Design notes: a nanobody against the resolvase N-terminal domain

The site under study is marked by the only tryptophan in the target, which sits where a loop meets a strand, beside a helix studded with lysines. The target is the N-terminal domain of a resolvase from Ruminococcus, a member of a family of enzymes that cut and rejoin DNA. The binder is a nanobody, a single antibody domain that reaches its target through three loops, CDR1, CDR2 and CDR3. All structures and outcomes below are a model's computed view of the interface, not laboratory results.

Target sequence: MAKQTTYNVGIYVRLSQEDERAGESLSIENQKKMLTEYVSKQEGWNLIEICEDDGYSGTSFDRPGIKQILDDAKSGKINLILCKDLSRFGRNYIEVGQYIDYIFPSFNIRFIALSDNVDTLDRNSSAMDLI
Starting nanobody: QVQLVEYGGGSVQAGGYLRLSCVASGSSFIVLNMGWYRQAPGKERELVASIFLNGNANYADSVKGRFTISRDNAKNTVYLQMNSLKPEDTAVYYCAARVHLSGSTDYWGQGTQVTVSS

In silico complex, binder last:
């Protein structure tokens, strides 16, 4: 048996206008539905907030939803960030790698991108290895 | 917008039981946390119990072992089973919810009276 750890969870969702026109990305509502259902089934995971950036590109971290969830993670309001996949979190592979491999571990923040099978608690899943 | 409606209040003798329910309704919302607060005449509103989306619950010390909170996520409903009721439990009971629409907002019900006679 693994020891159960309590997590204060923040969900992050994003969709750009380009994503909507392409039609391949889940809508904001469907991302929230999928991720909240996932969290609701995890023992010890308390959903604290959902942060969203609707109509924003992932090419920079100058987005209000991402800034909010990162600030809350650094302050300790949350200690787990959950998103659908890495491209929701960011599209600049250098910045994403810095968060996944260095920044999140240094603040004891667990990061999960479900569709990419990224989970920073699992030491075998590095963003640099997956990109 | 989100509306919370409480059900199940009433009068009961000490040692009795009541079950409250609260239904959240609206469009395009997610309930992050739901709970019950109470306010007796001349007193501050106090938390009774709260419950997260995953079912993790918190209770005020004064009700532990006597009250049980639960939620049905499919119905956006929270329940409070109140056993071994005491006159000190007499209060207006309010449902409260932290809800995500596009940001986080707290909603409150109108309250339901619970009266426990000795």
């Amino acid at each position: 048996m693994a020891k159960q750890t309590t997590y204060n969870v923040g969900i992050y969702v994003r969709l750009s206008q380009e994503d909507e026109r392409a039609g391949e990305s889940l809508s904001i509502e469907n991302q929230k539905k999928m991720l909240t259902e996932y969290v609701s089934k995890q023992e010890g995971w308390n959903l604290i907030e959902i942060c969203e950036d609707d109509g924003y590109s992932g090419t920079s971290f100058d987005r209000p939803g991402i800034k909010q969830i990162l600030d809350d993670a650094k302050s300790g309001k949350i200690n787990l960030i959950l998103c659908k996949d890495l491209s929701r979190f960011g599209r600049n592979y250098i910045e994403v790698g810095q968060y996944i491999d260095y920044i999140f571990p240094s603040f004891n923040i667990r990061f999960i991108a479900l569709s990419d099978n990224v989970d920073t608690l699992d030491r075998n899943s590095s963003a640099m290895d997956l990109i | 917008q989100v509306q919370l409606v409480e059900y199940g209040g009433g009068s009961v003798q000490a040692g009795g039981y009541l079950r409250l329910s609260c239904v959240a309704s609206g469009s395009s919302f997610i309930v992050l946390n739901m709970g019950w607060y109470r306010q007796a005449p001349g007193k501050e509103r106090e938390l009774v119990a709260s419950i997260f989306l995953n079912g993790n619950a918190n209770y005020a010390d004064s009700v532990k072992g006597r009250f049980t909170i639960s939620r049905d996520n499919a119905k956006n409903t929270v329940y409070l089973q109140m056993n071994s009721l005491k006159p000190e439990d007499t209060a207006v009971y309010y449902c409260a919810a932290r809800v995500h629409l596009s940001g986080s907002t707290d909603y409150w019900g109108q309250g339901t009276q619970v009266t426990v006679s000795s």

Residues are numbered sequentially along each chain, not by an antibody scheme. The tryptophan is target Trp45. Around it lie the helix from Glu29 to Ser40, the loop from Gln42 to Gly44, and strand residues from Asn46 to Glu52. In the starting model, binder Ile30 and Leu32 (CDR1) covered nonpolar surface around Ile50. In CDR2, Phe52 lay on Asn46 and Ile48, and Leu53 sat among Thr36, Ser40 and Leu47. Nearby, Asn54 hydrogen-bonded to the backbone of Gln42 and Trp45 and to the Asn46 side chain, which Asn56 also reached. In CDR3, His100 bonded to the Ile50 backbone and to Glu52. This design was the first running best.

1. What the F52Y, L53Y mutant did to predicted binding, relative to the running best, was reduce it greatly. Both substitutions were in CDR2. Phe52 had rested on target Asn46 and Ile48, and Leu53 on Thr36, Ser40 and Leu47; with two tyrosines, the model settled on no reliable arrangement, so no new contacts can be read. One possible reason is that Tyr53 was too large and too polar for a spot that had held a compact aliphatic side chain. The pair was not separated, and the starting design was kept.

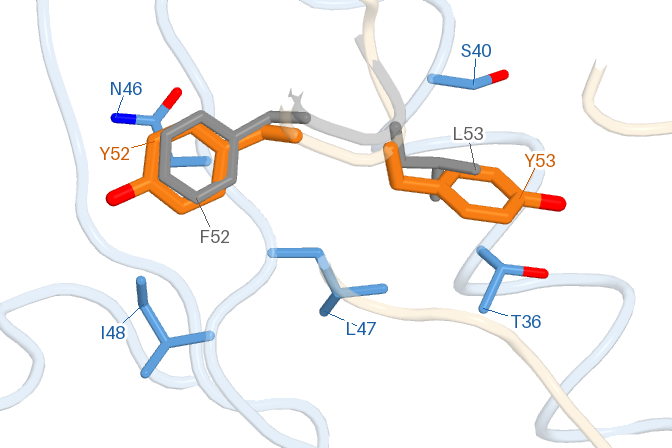
Close-up of F52Y and L53Y near target Thr36, Ser40, Asn46, Leu47 and Ile48, with the old side chains gray, the new ones orange and the target's residues blue. Dashes in these pictures mark polar contacts in a single prediction; the text counts only contacts that most of the models share.

2. Quick pass on H100Y, L101R: by prediction, the pair seemed to hurt binding badly. Both positions are in CDR3. His100 had bonded to the Ile50 backbone and to Glu52, while Leu101 only grazed Lys32 and Glu52. No trustworthy pose came back for the mutant. Arg101 would have brought a positive charge towards Lys32, so repulsion may have contributed, but Tyr100 could equally be at fault. The running best was unchanged.

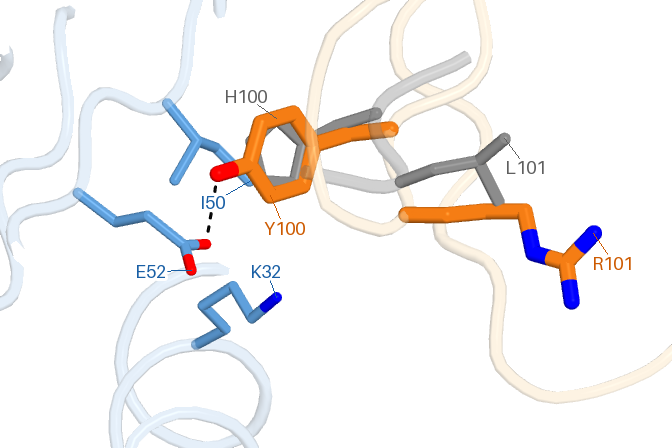
Close-up of H100Y and L101R near target Lys32, Ile50 and Glu52.

3. With F52Y, L53I, S104N, the predicted affinity of the binder for the target rose. Tyr52 kept the contacts of Phe52 with Asn46 and Ile48. Ile53 stayed against Ser40 and Leu47 but gave up Thr36. In CDR3, Ser104 had made no steady contact; Asn104 lay against Glu49 and hydrogen-bonded to the Ile50 backbone. That new polar contact is a likely source of the gain, though the three substitutions were not tested apart. Leu32 also gained Glu49, while Arg98 came near Lys77, a pairing of like charges. Tyr52, Ile53 and Asn104 were carried forward in the new running best.

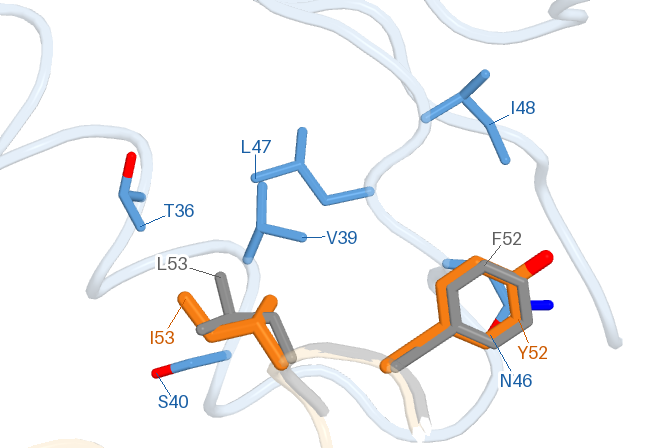
Close-up of F52Y and L53I near target Thr36, Val39, Ser40, Asn46, Leu47 and Ile48.

4. Computed for L32G, Y52F: much weaker binding to the target. Leu32 in CDR1 had covered Leu47, Glu49 and Ile50, and Tyr52 in CDR2 had lain on Asn46 and Ile48. The mutant gave no dependable pose. Glycine has no side chain with which to cover the nonpolar strand, which probably mattered. Phe52 had been accommodated in the starting design, so it is a less obvious culprit, though not a cleared one. The running best stood.

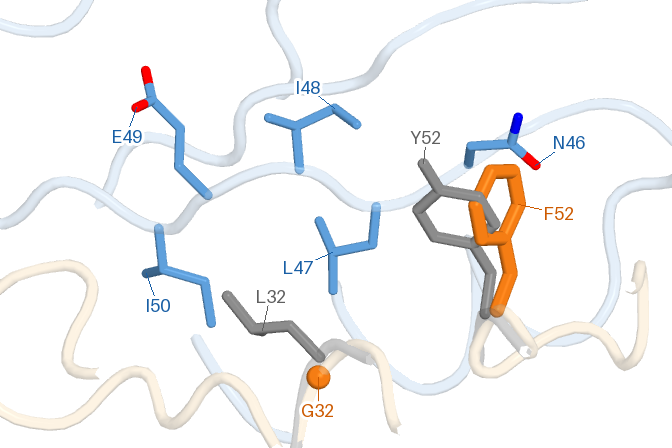
Close-up of L32G and Y52F, with the mutant laid onto the earlier design's pose, near target Asn46, Leu47, Ile48, Glu49 and Ile50.

5. Introduced into the running best, L32I, L101M produced a predicted gain in binding to the target. Ile32 in CDR1 kept Leu47 and Glu49 and exchanged Ile50 for Ile48. Met101 in CDR3 kept the hydrogen bond from its own backbone to Lys32, a contact that does not depend directly on the side chain. Both changes swapped one nonpolar residue for another, and the contacts moved too little to explain the gain. Ile32 and Met101 joined the running best.

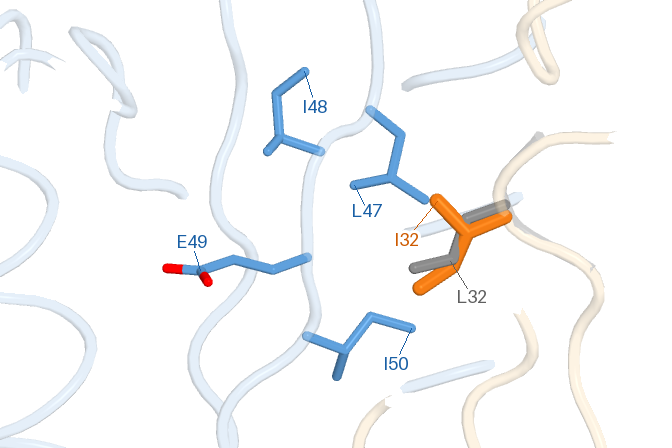
Close-up of L32I near target Leu47, Ile48, Glu49 and Ile50.

6. Binding with R98G, S102F, N104R was predicted to worsen sharply. All three substitutions were in CDR3. Gly98 removed the like-charge approach to Lys77, and Phe102, like Ser102, only brushed Glu52. The larger change was at 104: Asn104 had touched Glu49 and bonded to the Ile50 backbone, whereas Arg104 merely skimmed Ile48. Ile32 lost Glu49 as well. The missing contacts at 104 are the likeliest reason, although the other two changes may have added to the harm. The running best was retained.

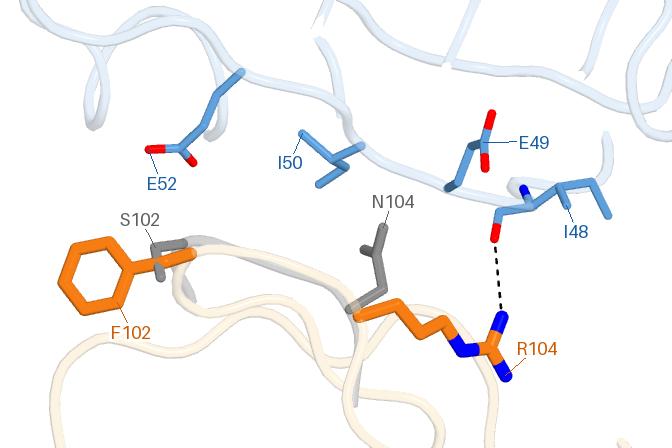
Close-up of S102F and N104R near target Ile48, Glu49, Ile50 and Glu52.

7. What the I30F, H100N mutant did to predicted binding, relative to the running best, was improve it. In CDR1, Ile30 had touched Lys32, Thr36 and Ile50; Phe30 lay instead along the helix, on Glu29, Lys32 and Lys33. In CDR3, Asn100 gave up the hydrogen bond to Glu52 but kept those to Lys32 and the Ile50 backbone. Ile53 also gained Thr36 and Val39. The broad face of phenylalanine may suit the nonpolar stretches of the lysine side chains, but the two substitutions share the credit. Phe30 and Asn100 were carried forward.

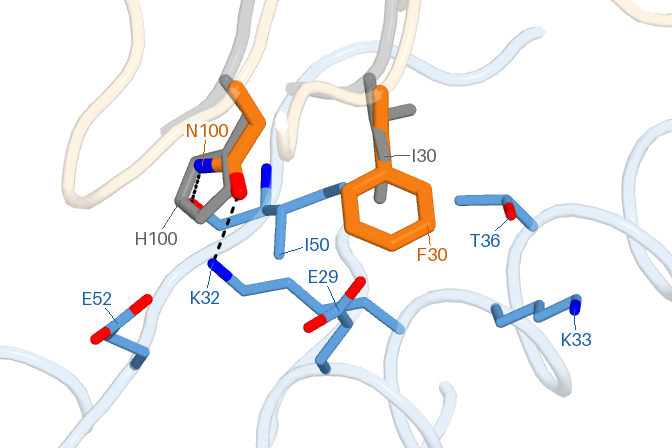
Close-up of I30F and H100N near target Glu29, Lys32, Lys33, Thr36, Ile50 and Glu52.

8. Quick pass on N54Q, M101D: the pair seemed, by prediction, to hurt binding. In CDR2, Asn54 had bonded to the backbone of both Gln42 and Trp45 and to the Asn46 side chain. Gln54 has the same amide group on a longer arm; it lost the Gln42 bond while keeping the other two. In CDR3, Asp101 lost the backbone hydrogen bond to Lys32 that Met101 had made. Fewer hydrogen bonds fit the weaker result, with blame undivided between the positions. The running best held its place.

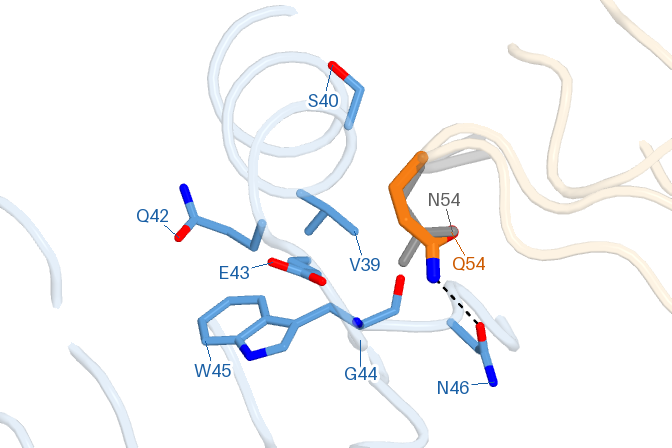
Close-up of N54Q near target Val39, Ser40, Gln42, Glu43, Gly44, Trp45 and Asn46.

9. With F30L, Y52I, N104D, the predicted affinity of the binder for the target fell steeply. Phe30 had lain on Glu29, Lys32 and Lys33, Tyr52 on Asn46, and Asn104 on Glu49 while bonding to the Ile50 backbone. The mutant had no reliable pose to show what replaced these contacts. Asp104 would place a negative charge near Glu49, a plausible penalty, but two aromatic side chains vanished at the same time. The running best was not replaced.

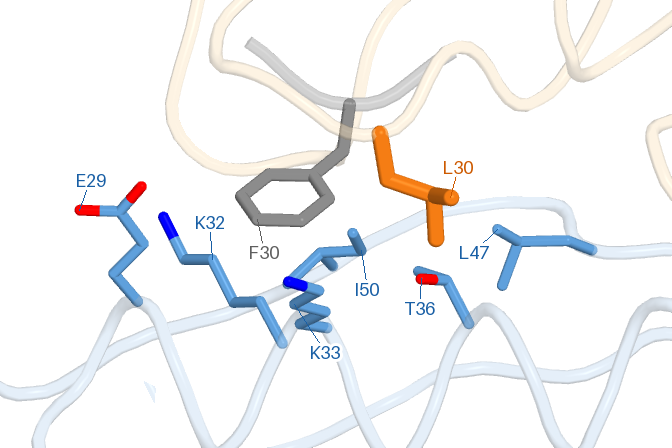
Close-up of F30L, with the mutant laid onto the earlier design's pose, near target Glu29, Lys32, Lys33, Thr36, Leu47 and Ile50.

10. Computed for N54M, S102R: much weaker binding to the target. Met54 touched Ser40, Gln42 and Glu43 but made none of the hydrogen bonds of Asn54. In CDR3, Arg102 formed a salt bridge with target Asp54, where Ser102 had only grazed Glu52. Ile53 meanwhile lost Thr36 and Val39. A nonpolar side chain cannot replace Asn54's hydrogen bonds, and the new salt bridge apparently did not make up the difference. The running best remained.

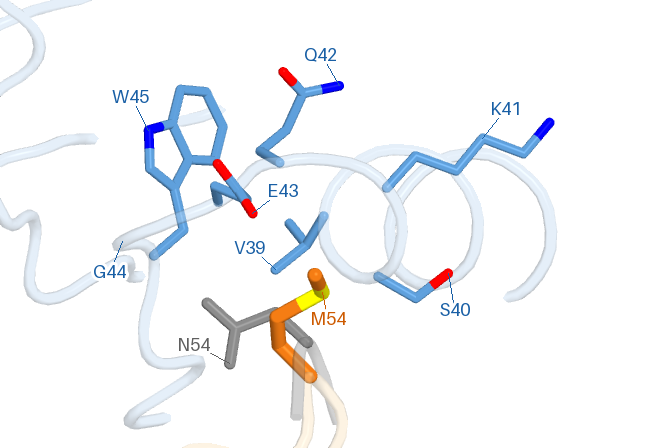
Close-up of N54M near target Val39, Ser40, Lys41, Gln42, Glu43, Gly44 and Trp45.

11. Introduced into the running best, F30G, N54F, S102F produced a large predicted loss in binding to the target. The first substitution removed the CDR1 aromatic from the lysine-rich helix; the second put an aromatic where Asn54 had bonded to Gln42, Trp45 and Asn46; the third enlarged a marginal CDR3 residue. No confident arrangement emerged. Losing the polar group at 54 probably hurt, but the three effects cannot be separated. The running best carried on.

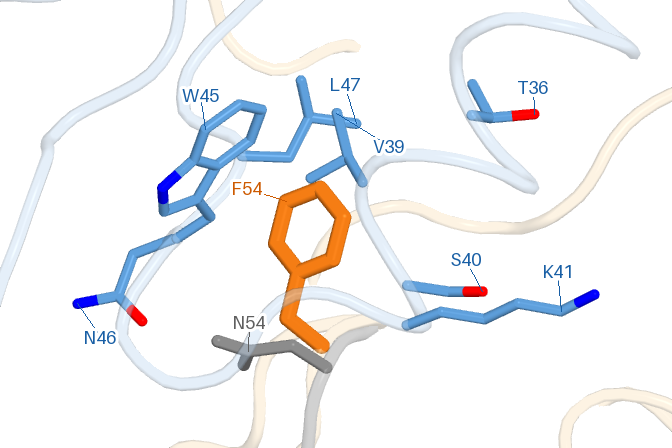
Close-up of N54F, with the mutant laid onto the earlier design's pose, near target Thr36, Val39, Ser40, Lys41, Trp45, Asn46 and Leu47.

12. Binding with Y52H, M101N, S102N was predicted to worsen sharply. The pose shifted. His52 hydrogen-bonded to the backbone of target Asn117 rather than lying on Asn46, Asn101 lost the backbone bond to Lys32, and Asn102 only skimmed Glu24 and Lys84. Phe30 lost Glu29, Ile53 lost Val39, and Asn54 lost its bond to Asn46. The more polar trio may have favored this poorer placement, but which residue drove the shift is unclear. The running best was kept.

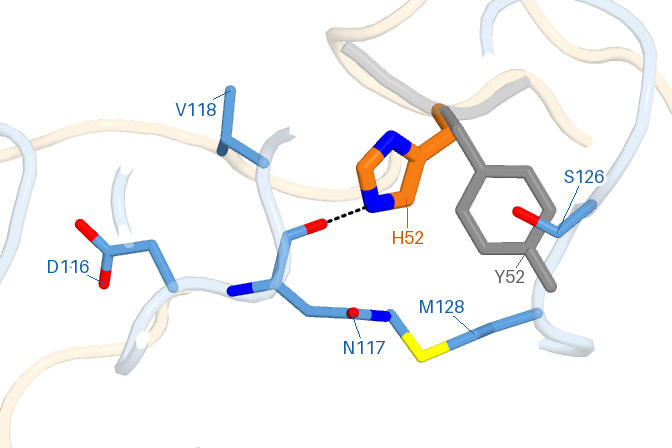
Close-up of Y52H, with the old binder laid onto the new pose, near target Asp116, Asn117, Val118, Ser126 and Met128.

13. What the F30Y, N104T mutant did to predicted binding, relative to the running best, was reduce it greatly. Tyr30 kept Glu29, Lys32 and Lys33 and added hydrogen bonds to the side chain and backbone of Glu29. Thr104, however, only brushed Ile50, losing both Glu49 and the backbone hydrogen bond. Since contacts at 30 grew while those at 104 shrank, the loss of the asparagine is the likelier cause, though unproven. The running best did not change.

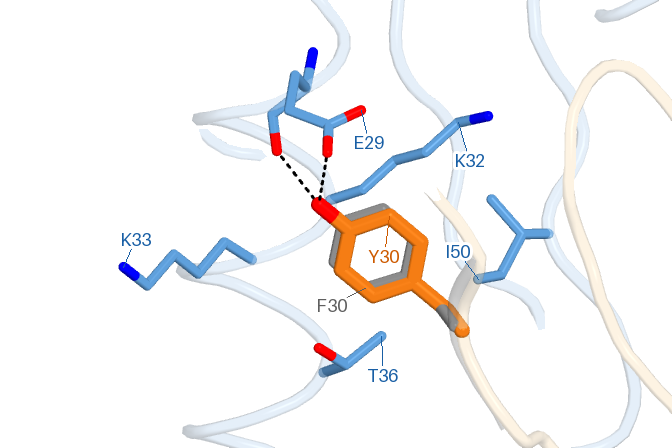
Close-up of F30Y near target Glu29, Lys32, Lys33, Thr36 and Ile50.

14. Quick pass on I53H, N56L: by prediction, the pair seemed to hurt binding badly. Both are CDR2 positions. Ile53 had filled the space among Thr36, Val39, Ser40 and Leu47, and Asn56 had bonded to Asn46. No dependable pose was found. The changes reversed the local chemistry, putting a polar ring in a largely nonpolar spot and a nonpolar chain where a hydrogen bond had been. Either could account for the loss. The running best stood.

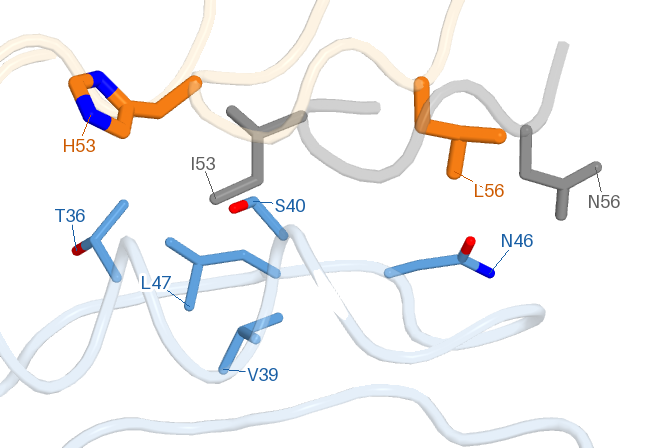
Close-up of I53H and N56L near target Thr36, Val39, Ser40, Asn46 and Leu47.

15. With I32L, Y52F, the predicted affinity of the binder for the target dropped far. The binder moved to a different place, with Leu32 on target Ile103 and Phe52 on Tyr102, away from the strand residues that Ile32 and Tyr52 had contacted. Both new residues had been present in the starting design at the original site, so neither is inherently incompatible with it. The contacts do not explain why the pair now moved. The running best was retained.

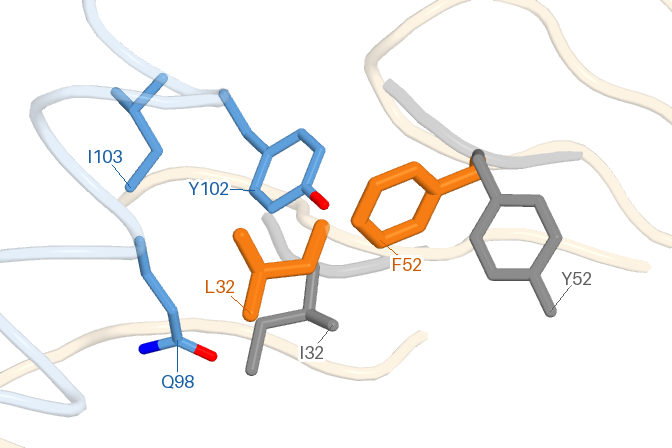
Close-up of I32L and Y52F, with the old binder laid onto the new pose, near target Gln98, Tyr102 and Ile103.

16. Computed for F30I, N100Y: weaker binding to the target. Ile30 returned to Lys32, Thr36 and Ile50, leaving Glu29 and Lys33. Tyr100 touched Lys32, Ile50 and Glu52 and bonded to Glu52, but lost Asn100's hydrogen bonds to Lys32 and the Ile50 backbone. Met101 lost its backbone bond to Lys32 too. The net loss of polar contacts with Lys32 and Ile50 may explain the drop. The running best stayed in place.

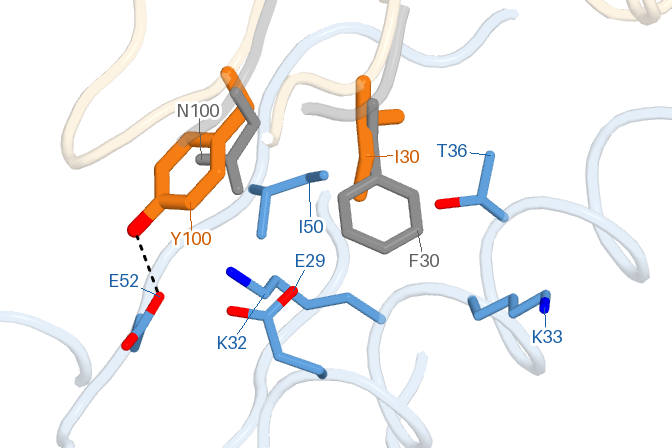
Close-up of F30I and N100Y near target Glu29, Lys32, Lys33, Thr36, Ile50 and Glu52.

The overall best was therefore the mutant from paragraph 7, predicted to bind far better than the starting design, with a confident modelled interface.

Final nanobody: QVQLVEYGGGSVQAGGYLRLSCVASGSSFFVINMGWYRQAPGKERELVASIYINGNANYADSVKGRFTISRDNAKNTVYLQMNSLKPEDTAVYYCAARVNMSGNTDYWGQGTQVTVSS

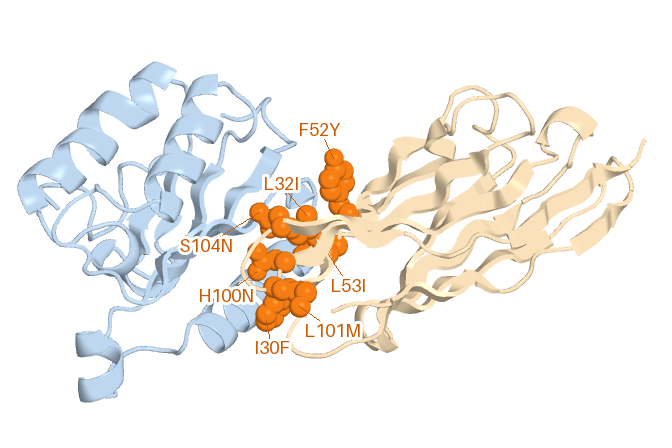
The whole final complex, with the target pale blue, the binder pale orange and the side chains that differ from the start shown as orange spheres.

What this target wants from a binder, as far as the predictions favor anything, is a nonpolar and aromatic surface edged with precise amides. At 30, phenylalanine suits the lysine-rich helix; tyrosine kept those contacts and remains unresolved. At 32 and 53, compact aliphatic residues fit the strand and helix surface, with isoleucine present in the best design. At 52, either tyrosine or phenylalanine can work, depending on the surrounding residues.

The amides matter most at 54, 100 and 104, where asparagine reaches backbone groups of Gln42, Trp45 and Ile50. Every replacement tried for Asn54 came with a predicted loss, even the closely related glutamine. Asn56 adds a bond to Asn46. At 101, leucine and methionine both allowed the backbone bond to Lys32.

The predictions advise against glycine at 30 or 32, large or polar rings at 53, nonpolar residues at 54, and arginine, aspartate or threonine at 104. Most of these were tested in company, so they are cautions, not isolated verdicts. Arg98, near Lys77, remains an open question: its removal was tried only alongside other changes.